# Tuning a nanobody against a RelE/ParE family toxin

The target is a RelE/ParE family toxin from a type II toxin-antitoxin system of Pseudomonadota. The site is a largely helical surface, rich in polar and charged side chains, beside the toxin's N-terminal strand.

Target sequence: MKISWRPRAADDFDALITTSNSGHVAHASRDKSLVETRIQQIIRFDTLGRKTRRVGVRELHIEGTPYVVVSQRIDEEILILRMFSNGSAVQAR

Starting nanobody: QVQLQESGGGLVQAGGSLRLSCAASGSTFDHSLMGWYRQAPGKQRELLASIGPFRLTIYADSVKDRFTISRDNAKNTVYLQINSLKPEDTAVYYCNSLVFNRNGGPDEYWGQGTQVTVSS

Backbone model:
Amino acid sequence: MKISWRPRAADDFDALITTSNSGHVAHASRDKSLVETRIQQIIRFDTLGRKTRRVGVRELHIEGTPYVVVSQRIDEEILILRMFSNGSAVQAR
Amino acid sequence: QVQLQESGGGLVQAGGSLRLSCAASGSTFDHSLMGWYRQAPGKQRELLASIGPFRLTIYADSVKDRFTISRDNAKNTVYLQINSLKPEDTAVYYCNSLVFNRNGGPDEYWGQGTQVTVSS
Repeated sequence: MKISWRPRAADDFDALITTSNSGHVAHASRDKSLVETRIQQIIRFDTLGRKTRRVGVRELHIEGTPYVVVSQRIDEEILILRMFSNGSAVQAR
Repeated sequence: QVQLQESGGGLVQAGGSLRLSCAASGSTFDHSLMGWYRQAPGKQRELLASIGPFRLTIYADSVKDRFTISRDNAKNTVYLQINSLKPEDTAVYYCNSLVFNRNGGPDEYWGQGTQVTVSS
């Protein structure tokens, strides 16, 4: 199973990390590692996250963070589409 | 290159417990995603538990009540405590490591396995 990040998702992640950690490098590195490793764990256990109204599109809550990853499975690839915080303030991004 | 060596297997009676260890060498263990798998004769290899560098864990439903994964980053070692063992837990148990790098997807490494045999 191949995982790819859309540029928008990478931008979402960078913005969330900056906002949530007030620029603290150690906190940003920790959150990045949590997101990356959790995505691999979920995929290897074949856990697809919560269904959405769009076919093949799922929301994955990253435990231990407020972050939610929006993914889409196409064949043998998982595409990371967007990322947001589990609060209404980030949804406009 | 990462080398992984499992230990702690053996013969145990049903209801017993074992603690499996996986020592890693030549790796950046602190940033790795560690996992335990098992394979019984004639079956596909099965993922049991995984633990991230900050100790976020996930378990297969079949074992989540009986197995506990942990890691000791100072010793470059991951453990699997396996309790209330049943004959169906008889298998070779494998340690797995994913090492994330800056130039691509994670590199994957496997140990050679340790046998666990549960007698009735």

All structures and binding outcomes here are computed predictions, and none has been measured. Numbering runs sequentially along each chain, without an antibody scheme. Each round mutates the reference, meaning the best nanobody so far.

## Round 1: L33V+G104R+P106T

In CDR1, Leu33 rests against target Gln40 and Gln41. In CDR3, Gly104 has no lasting partner and Pro106 grazes target Gln40. What happens when they become valine, arginine and threonine?

Result: Predicted affinity rises, and this becomes the reference. Val33 meets target Thr37, and Thr106 hydrogen-bonds to target Gln40. Arg104 lies against the toxin's Trp5 and Ala10 and forms a salt bridge with its Asp14. The added CDR3 contacts may explain the gain, though this round isolates no single mutation.

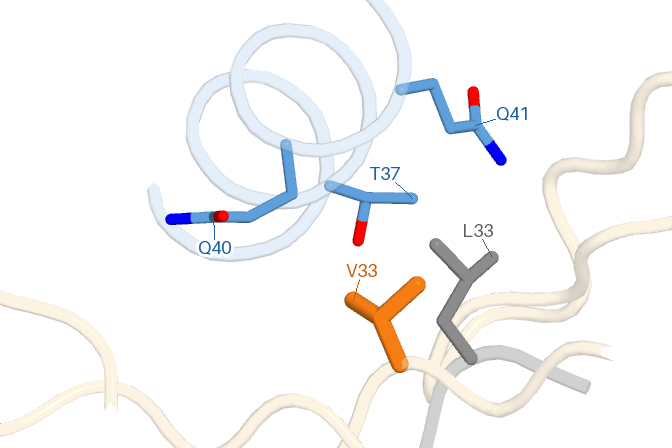
L33V near target Thr37, Gln40 and Gln41, with the old side chain gray, the new one orange and target residues blue. Here and below, any dashes link polar atoms that lie close in one sampled model; the description keeps to bonds found in a majority of the models.

## Round 2: F54Y+L56Q+L98Y

Phe54 touches target Arg30 and Ser33, Leu56 covers target Leu34, Thr37, Arg38 and Glu63, and Leu98 meets target Gln40 and Arg44. How do more polar replacements fare?

Result: The variant underperforms in silico and is dropped. It has no reliable pose, but burying extra polar groups could be costly.

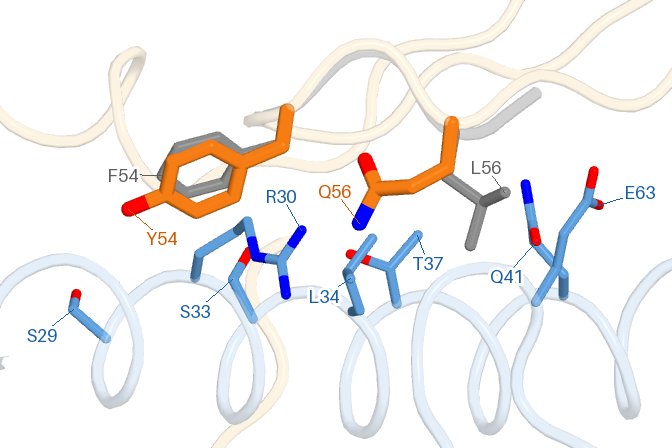
L56Q and F54Y near target Arg30, Ser33, Leu34 and Thr37.

## Round 3: V33H+T57Q+I58E

Val33 contacts target Thr37, Thr57 skims target Arg38 and Gln41, and Ile58 sits against target Gln41, Phe45 and Leu48. What do histidine, glutamine and glutamate do here?

Result: They are predicted to impair binding severely, so the reference stays. No convincing complex emerges. One plausible cost is a charge beside the toxin's hydrophobic Phe45 and Leu48.

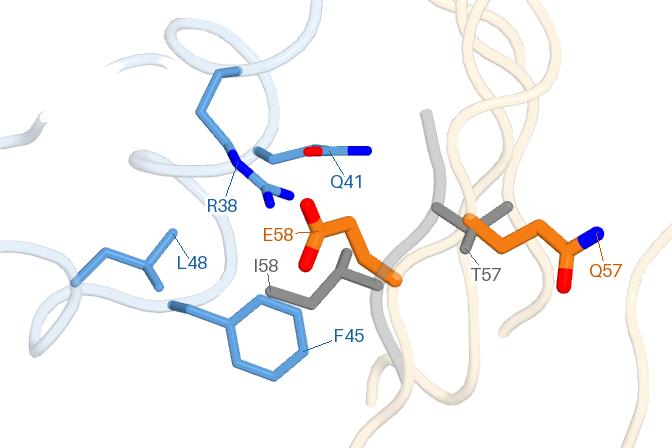
I58E and T57Q, overlaid on the reference pose, near target Arg38, Gln41, Phe45 and Leu48.

## Round 4: F54L+R104G

Phe54 leans on target Arg30 and Ser33, while Arg104 reaches target Trp5, Ala10 and Asp14. What if the first becomes leucine and the second returns to glycine?

Result: By the model, this pair is less likely to bind, and it is set aside. Its pose is uncertain, though glycine cannot supply arginine's side-chain contacts, which may matter.

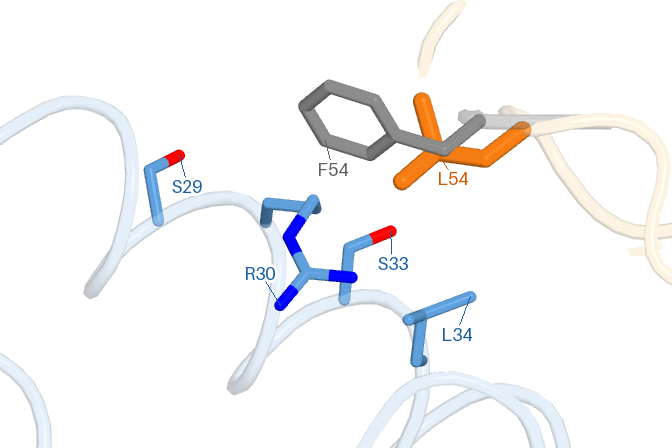
F54L beside target Arg30, Ser33 and Leu34.

## Round 5: T57N+I58L+F100L

Thr57 sits at the interface's edge, Ile58 contacts target Gln41, Phe45 and Leu48, and Phe100 lies on target Glu36 and Gln40. What comes of an asparagine and two leucines?

Result: Predicted affinity falls, and the reference holds. The model cannot place the variant reliably. Leucine keeps positions 58 and 100 hydrophobic, so altered shape is a possible cause.

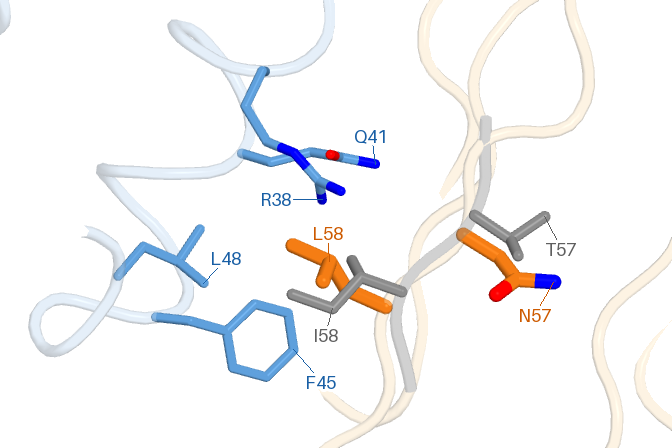
I58L and T57N near target Arg38, Gln41, Phe45 and Leu48.

## Round 6: I58M+G105Q

Ile58 rests on target Gln41, Phe45 and Leu48, whereas Gly105 makes no stable contact. How do longer, flexible side chains compare?

Result: The pair outperforms the reference in silico and is carried forward. Met58 keeps target Gln41 and Phe45, and Gln105 brushes target Lys2, Ile3 and Ser4. Some packing is lost, so the contacts do not clearly explain the gain.

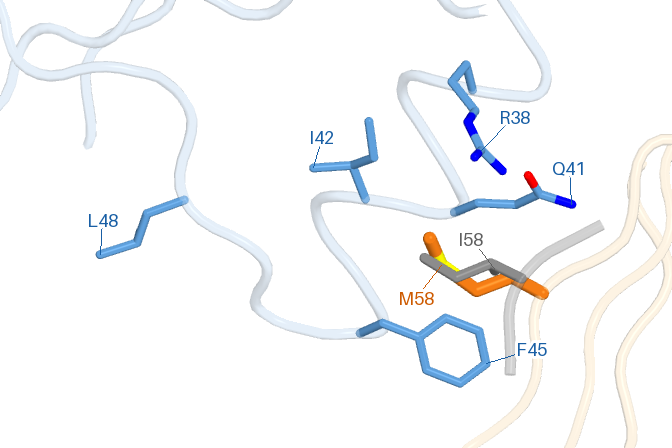
I58M among target Gln41, Ile42, Phe45 and Leu48.

## Round 7: T57N

Thr57 only grazes target Arg38 and Gln41. Does asparagine alone make a difference?

Result: Predicted affinity is essentially unchanged, and threonine stays. Asn57 is equally peripheral, which suggests that round 5's loss came from I58L, F100L or both.

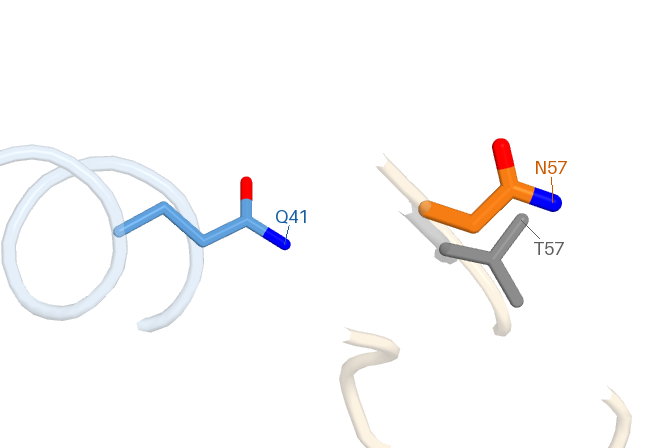
T57N beside target Gln41.

## Round 8: S50A

Ser50, in CDR2, hydrogen-bonds to target Gln41 and touches target Phe45. What happens without its hydroxyl?

Result: Predicted affinity falls steeply, and serine is retained. No dependable pose remains. The hydroxyl probably satisfies the amide of target Gln41 within the interface, which alanine cannot do.

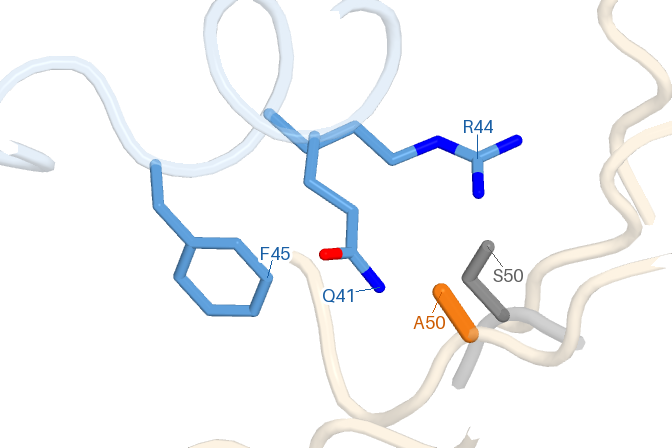
S50A near target Gln41, Arg44 and Phe45.

## Round 9: G52L

Gly52 makes faint contact with target Thr37 and Gln41. What does adding a leucine side chain do?

Result: The variant is far less likely to bind, by the model, and is discarded. Its placement is unresolved, but leucine may crowd the spot where CDR2 approaches the helix.

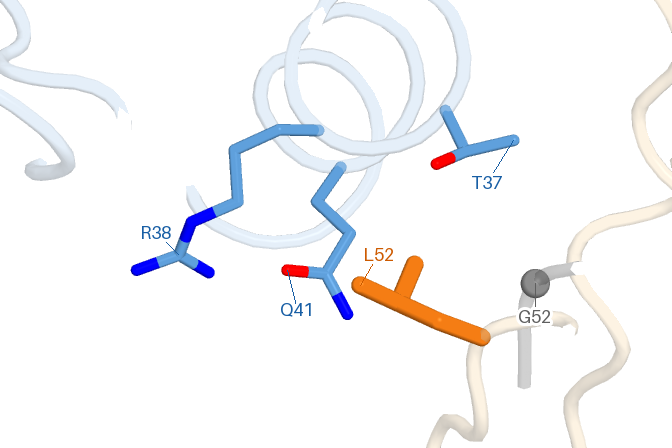
G52L near target Thr37, Arg38 and Gln41.

## Round 10: F54L

Phe54 still sits by target Arg30 and Ser33. How does leucine fare on its own?

Result: It is predicted to improve binding and joins the reference. Leu54 keeps both partners and adds target Leu34, perhaps fitting the helix more easily than a rigid ring. This points to R104G as the liability in round 4, although the background differs.

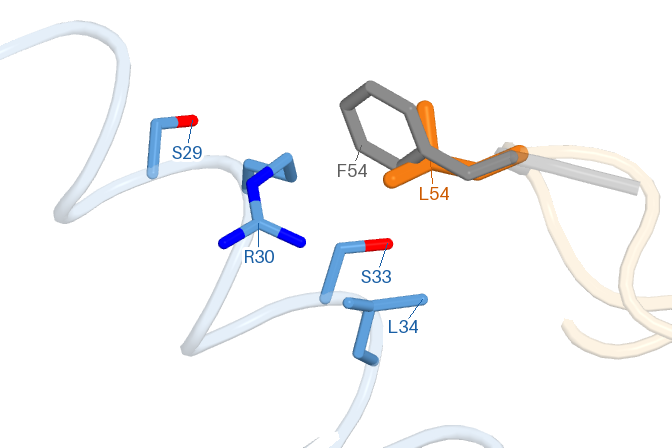
F54L against target Ser29, Arg30, Ser33 and Leu34.

## Round 11: Q105Y

Gln105 now lies against target Lys2. What does an aromatic ring change?

Result: Tyrosine underperforms in silico, so glutamine stays. Tyr105 adds contact with target Ser4, but binder Arg104 loses a backbone hydrogen bond with target Trp5 and a salt bridge with target Glu36. The ring may push the loop out of alignment.

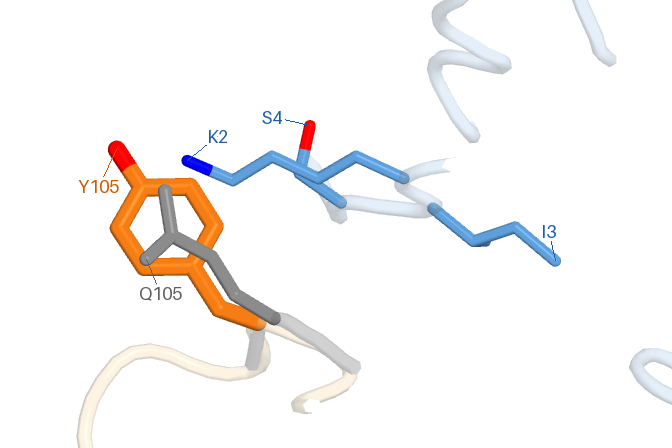
Q105Y alongside target Lys2, Ile3 and Ser4.

## Round 12: Y59P+F100P

Tyr59 skims target Phe45, while Phe100 nestles among target Ile3, Trp5, Glu36, Ile39 and Gln40. What if both become proline?

Result: Predicted affinity falls sharply, and neither is kept. The model finds no trustworthy pose. Losing the Phe100 ring could empty a pocket, and either proline could distort the backbone.

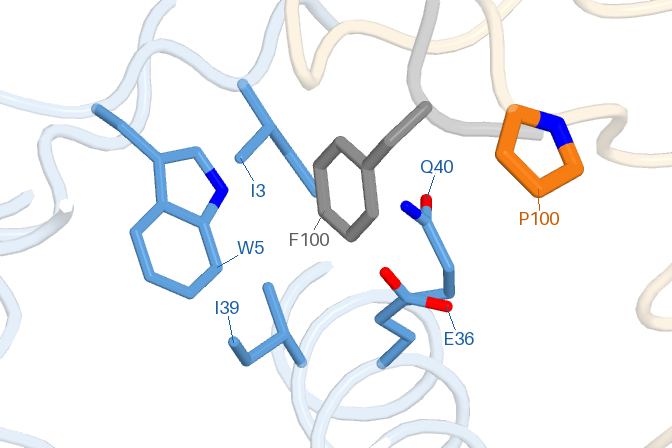
F100P among target Ile3, Trp5, Glu36, Ile39 and Gln40.

## Round 13: G52S+R104F

Gly52 lies near target Thr37 and Gln41. Arg104 pairs its backbone with target Trp5 and its charge with target Asp14 and Glu36. How do serine and phenylalanine compare?

Result: The pair underperforms badly in silico and is dropped. Without a credible pose, crowding at position 52 and lost salt bridges at 104 are both possible causes.

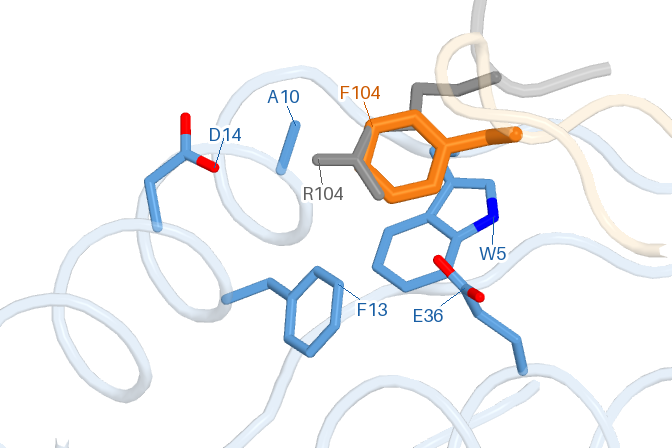
R104F near target Trp5, Phe13, Asp14 and Glu36.

## Round 14: T106M

Thr106 hydrogen-bonds to the backbone of target Ile3 through both its own backbone and its hydroxyl, and also bonds to target Gln40. What is methionine's effect?

Result: It is predicted to impair binding greatly, so threonine remains. Met106 touches target Gln40 but makes none of those bonds, and the pairing of binder Arg104 with target Trp5 disappears. Threonine seems to hold CDR3 along the strand.

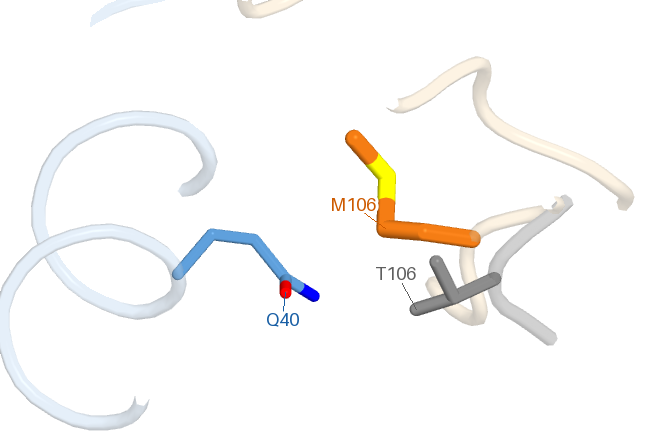
T106M beside target Gln40, with the reference overlaid on the new pose.

## Round 15: G52R

Gly52 lightly contacts target Thr37 and Gln41. What about a long, charged side chain?

Result: By the model, binding becomes much less likely, and glycine stays. No pose is well supported. Every replacement tried here accompanies a large loss, suggesting tight space or a backbone shape that favors glycine.

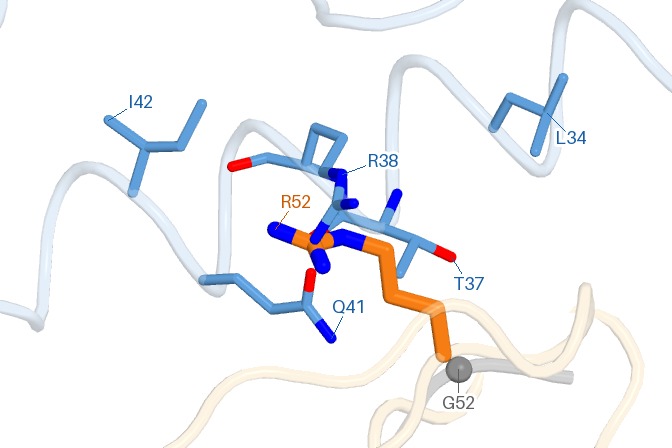
G52R, overlaid on the reference pose, near target Thr37, Arg38 and Gln41.

## Round 16: T106P

Thr106 bonds to target Ile3 and Gln40. What happens when the original proline returns?

Result: Predicted affinity falls, and the reference stands. Pro106 merely rests on target Gln40, and binder Phe100 loses target Ile3 and Trp5. Proline has neither a backbone NH nor a hydroxyl, which likely undoes the strand pairing.

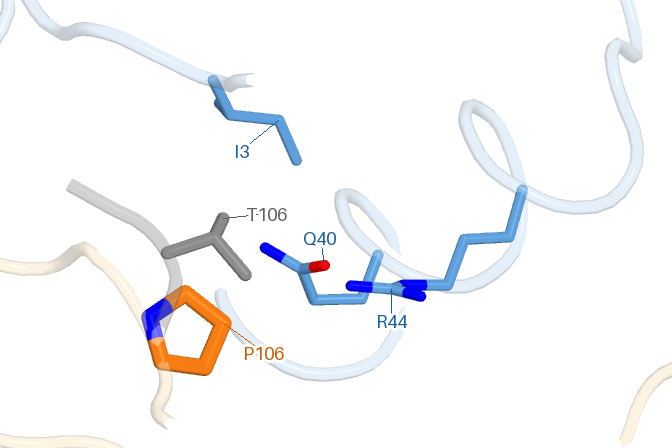
T106P near target Ile3, Gln40 and Arg44.

## Round 17: L98A

Leu98 presses against target Gln40 and Arg44. What does trimming it to alanine do?

Result: The variant is more likely to bind, by the model, and becomes the reference. Ala98 scarcely reaches either residue, but binder Leu56, Met58 and Arg104 gain target Thr37, Arg38 and Ala10, respectively. Less bulk may let the nanobody settle differently, despite losses that include the salt bridge to target Asp14.

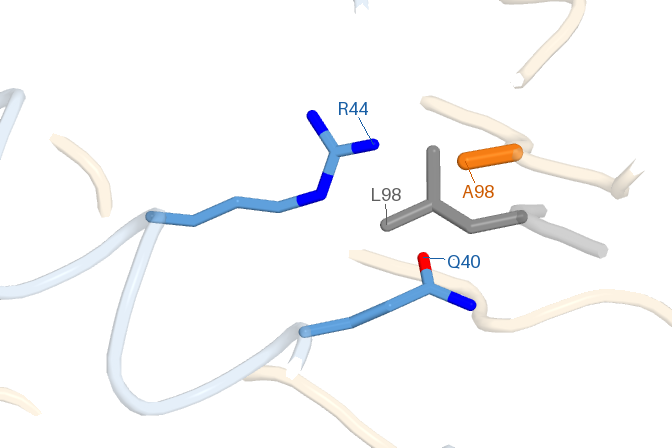
L98A facing target Gln40 and Arg44.

## Round 18: L56T+T106I

Leu56 lies on target Thr37 and Arg38, its backbone bonded to target Gln41, while Thr106 pairs with target Ile3. What if the first turns polar and the second hydrophobic?

Result: The combination is predicted to impair binding and is not kept. Thr56 only skims the helix, and Ile106 contacts target Gln40 without pairing to the strand. Either change could be responsible.

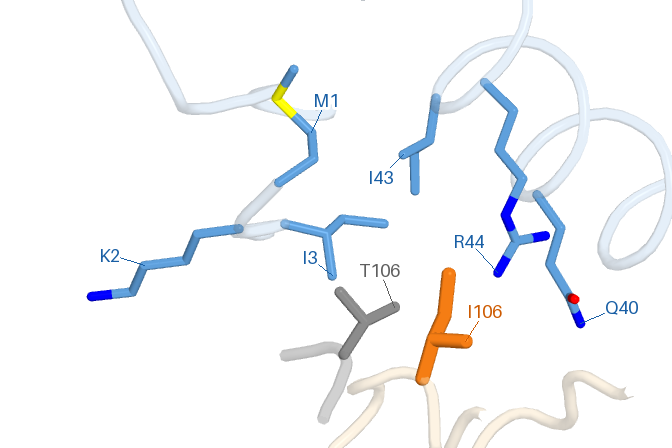
T106I near target Ile3, Gln40, Ile43 and Arg44.

## Round 19: L54E+Y59V

Leu54 contacts target Arg30 and Leu34, and Tyr59 brushes target Phe45. How do glutamate and valine fare?

Result: They underperform in silico, leaving the reference unchanged. Glu54 touches target Arg30, Ser33 and Leu34 without forming a salt bridge, and Val59 stays peripheral. Farther away, CDR3 loses its backbone-to-backbone bonds with the strand, which may matter, though the local contacts do not show why.

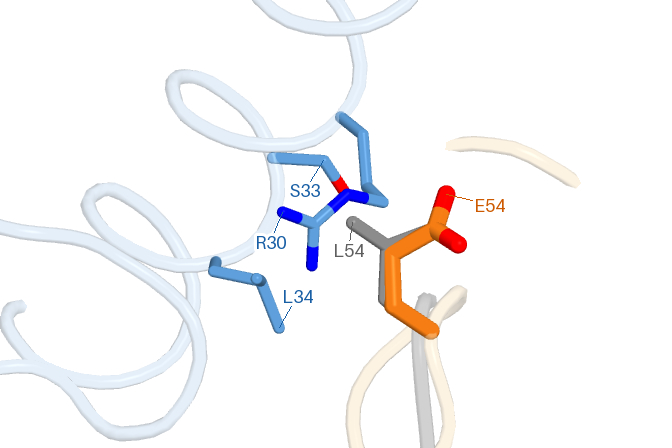
L54E near target Arg30, Ser33 and Leu34, with the reference overlaid on the new pose.

## The final design: L33V+F54L+I58M+L98A+G104R+G105Q+P106T

The best design is the round 17 reference. It far outperforms the starting nanobody in silico, with moderate confidence in its predicted interface.

Final sequence: QVQLQESGGGLVQAGGSLRLSCAASGSTFDHSVMGWYRQAPGKQRELLASIGPLRLTMYADSVKDRFTISRDNAKNTVYLQINSLKPEDTAVYYCNSAVFNRNRQTDEYWGQGTQVTVSS

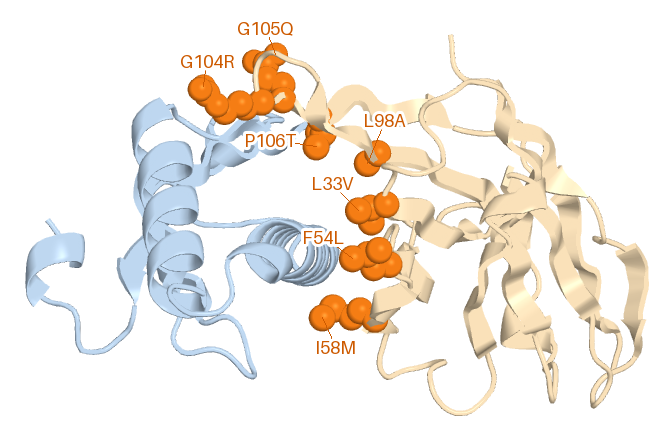
The final complex, with the target pale blue, the nanobody pale orange and mutated side chains as orange spheres.

## What this target wants from a binder

Along the toxin's helical face, the predictions favor hydrophobic packing around a polar anchor. Binder Ser50 and the backbone of Leu56 hydrogen-bond to target Gln41, while the nanobody's Val33, Leu47, Leu54, Leu56 and Met58 cover the surface from target Arg30 to Phe45. Small residues matter too, with glycine preferred at binder position 52 and alanine at 98.

Along the toxin's N-terminal strand, they favor backbone pairing. Binder Arg104 and Thr106 bond to target Trp5 and Ile3, with threonine's hydroxyl reinforcing the link. The ring of binder Phe100 bridges strand and helix, and binder Glu108 offers a negative charge to target Arg44.

The predictions argue against removing the hydroxyl at binder position 50 or 106, adding a side chain at 52, or placing tyrosine at 105. Acidic residues at 54 or 58, polar ones at 56, and replacements for Phe100 or Arg104 also look unfavorable, though that evidence comes only from combined mutations.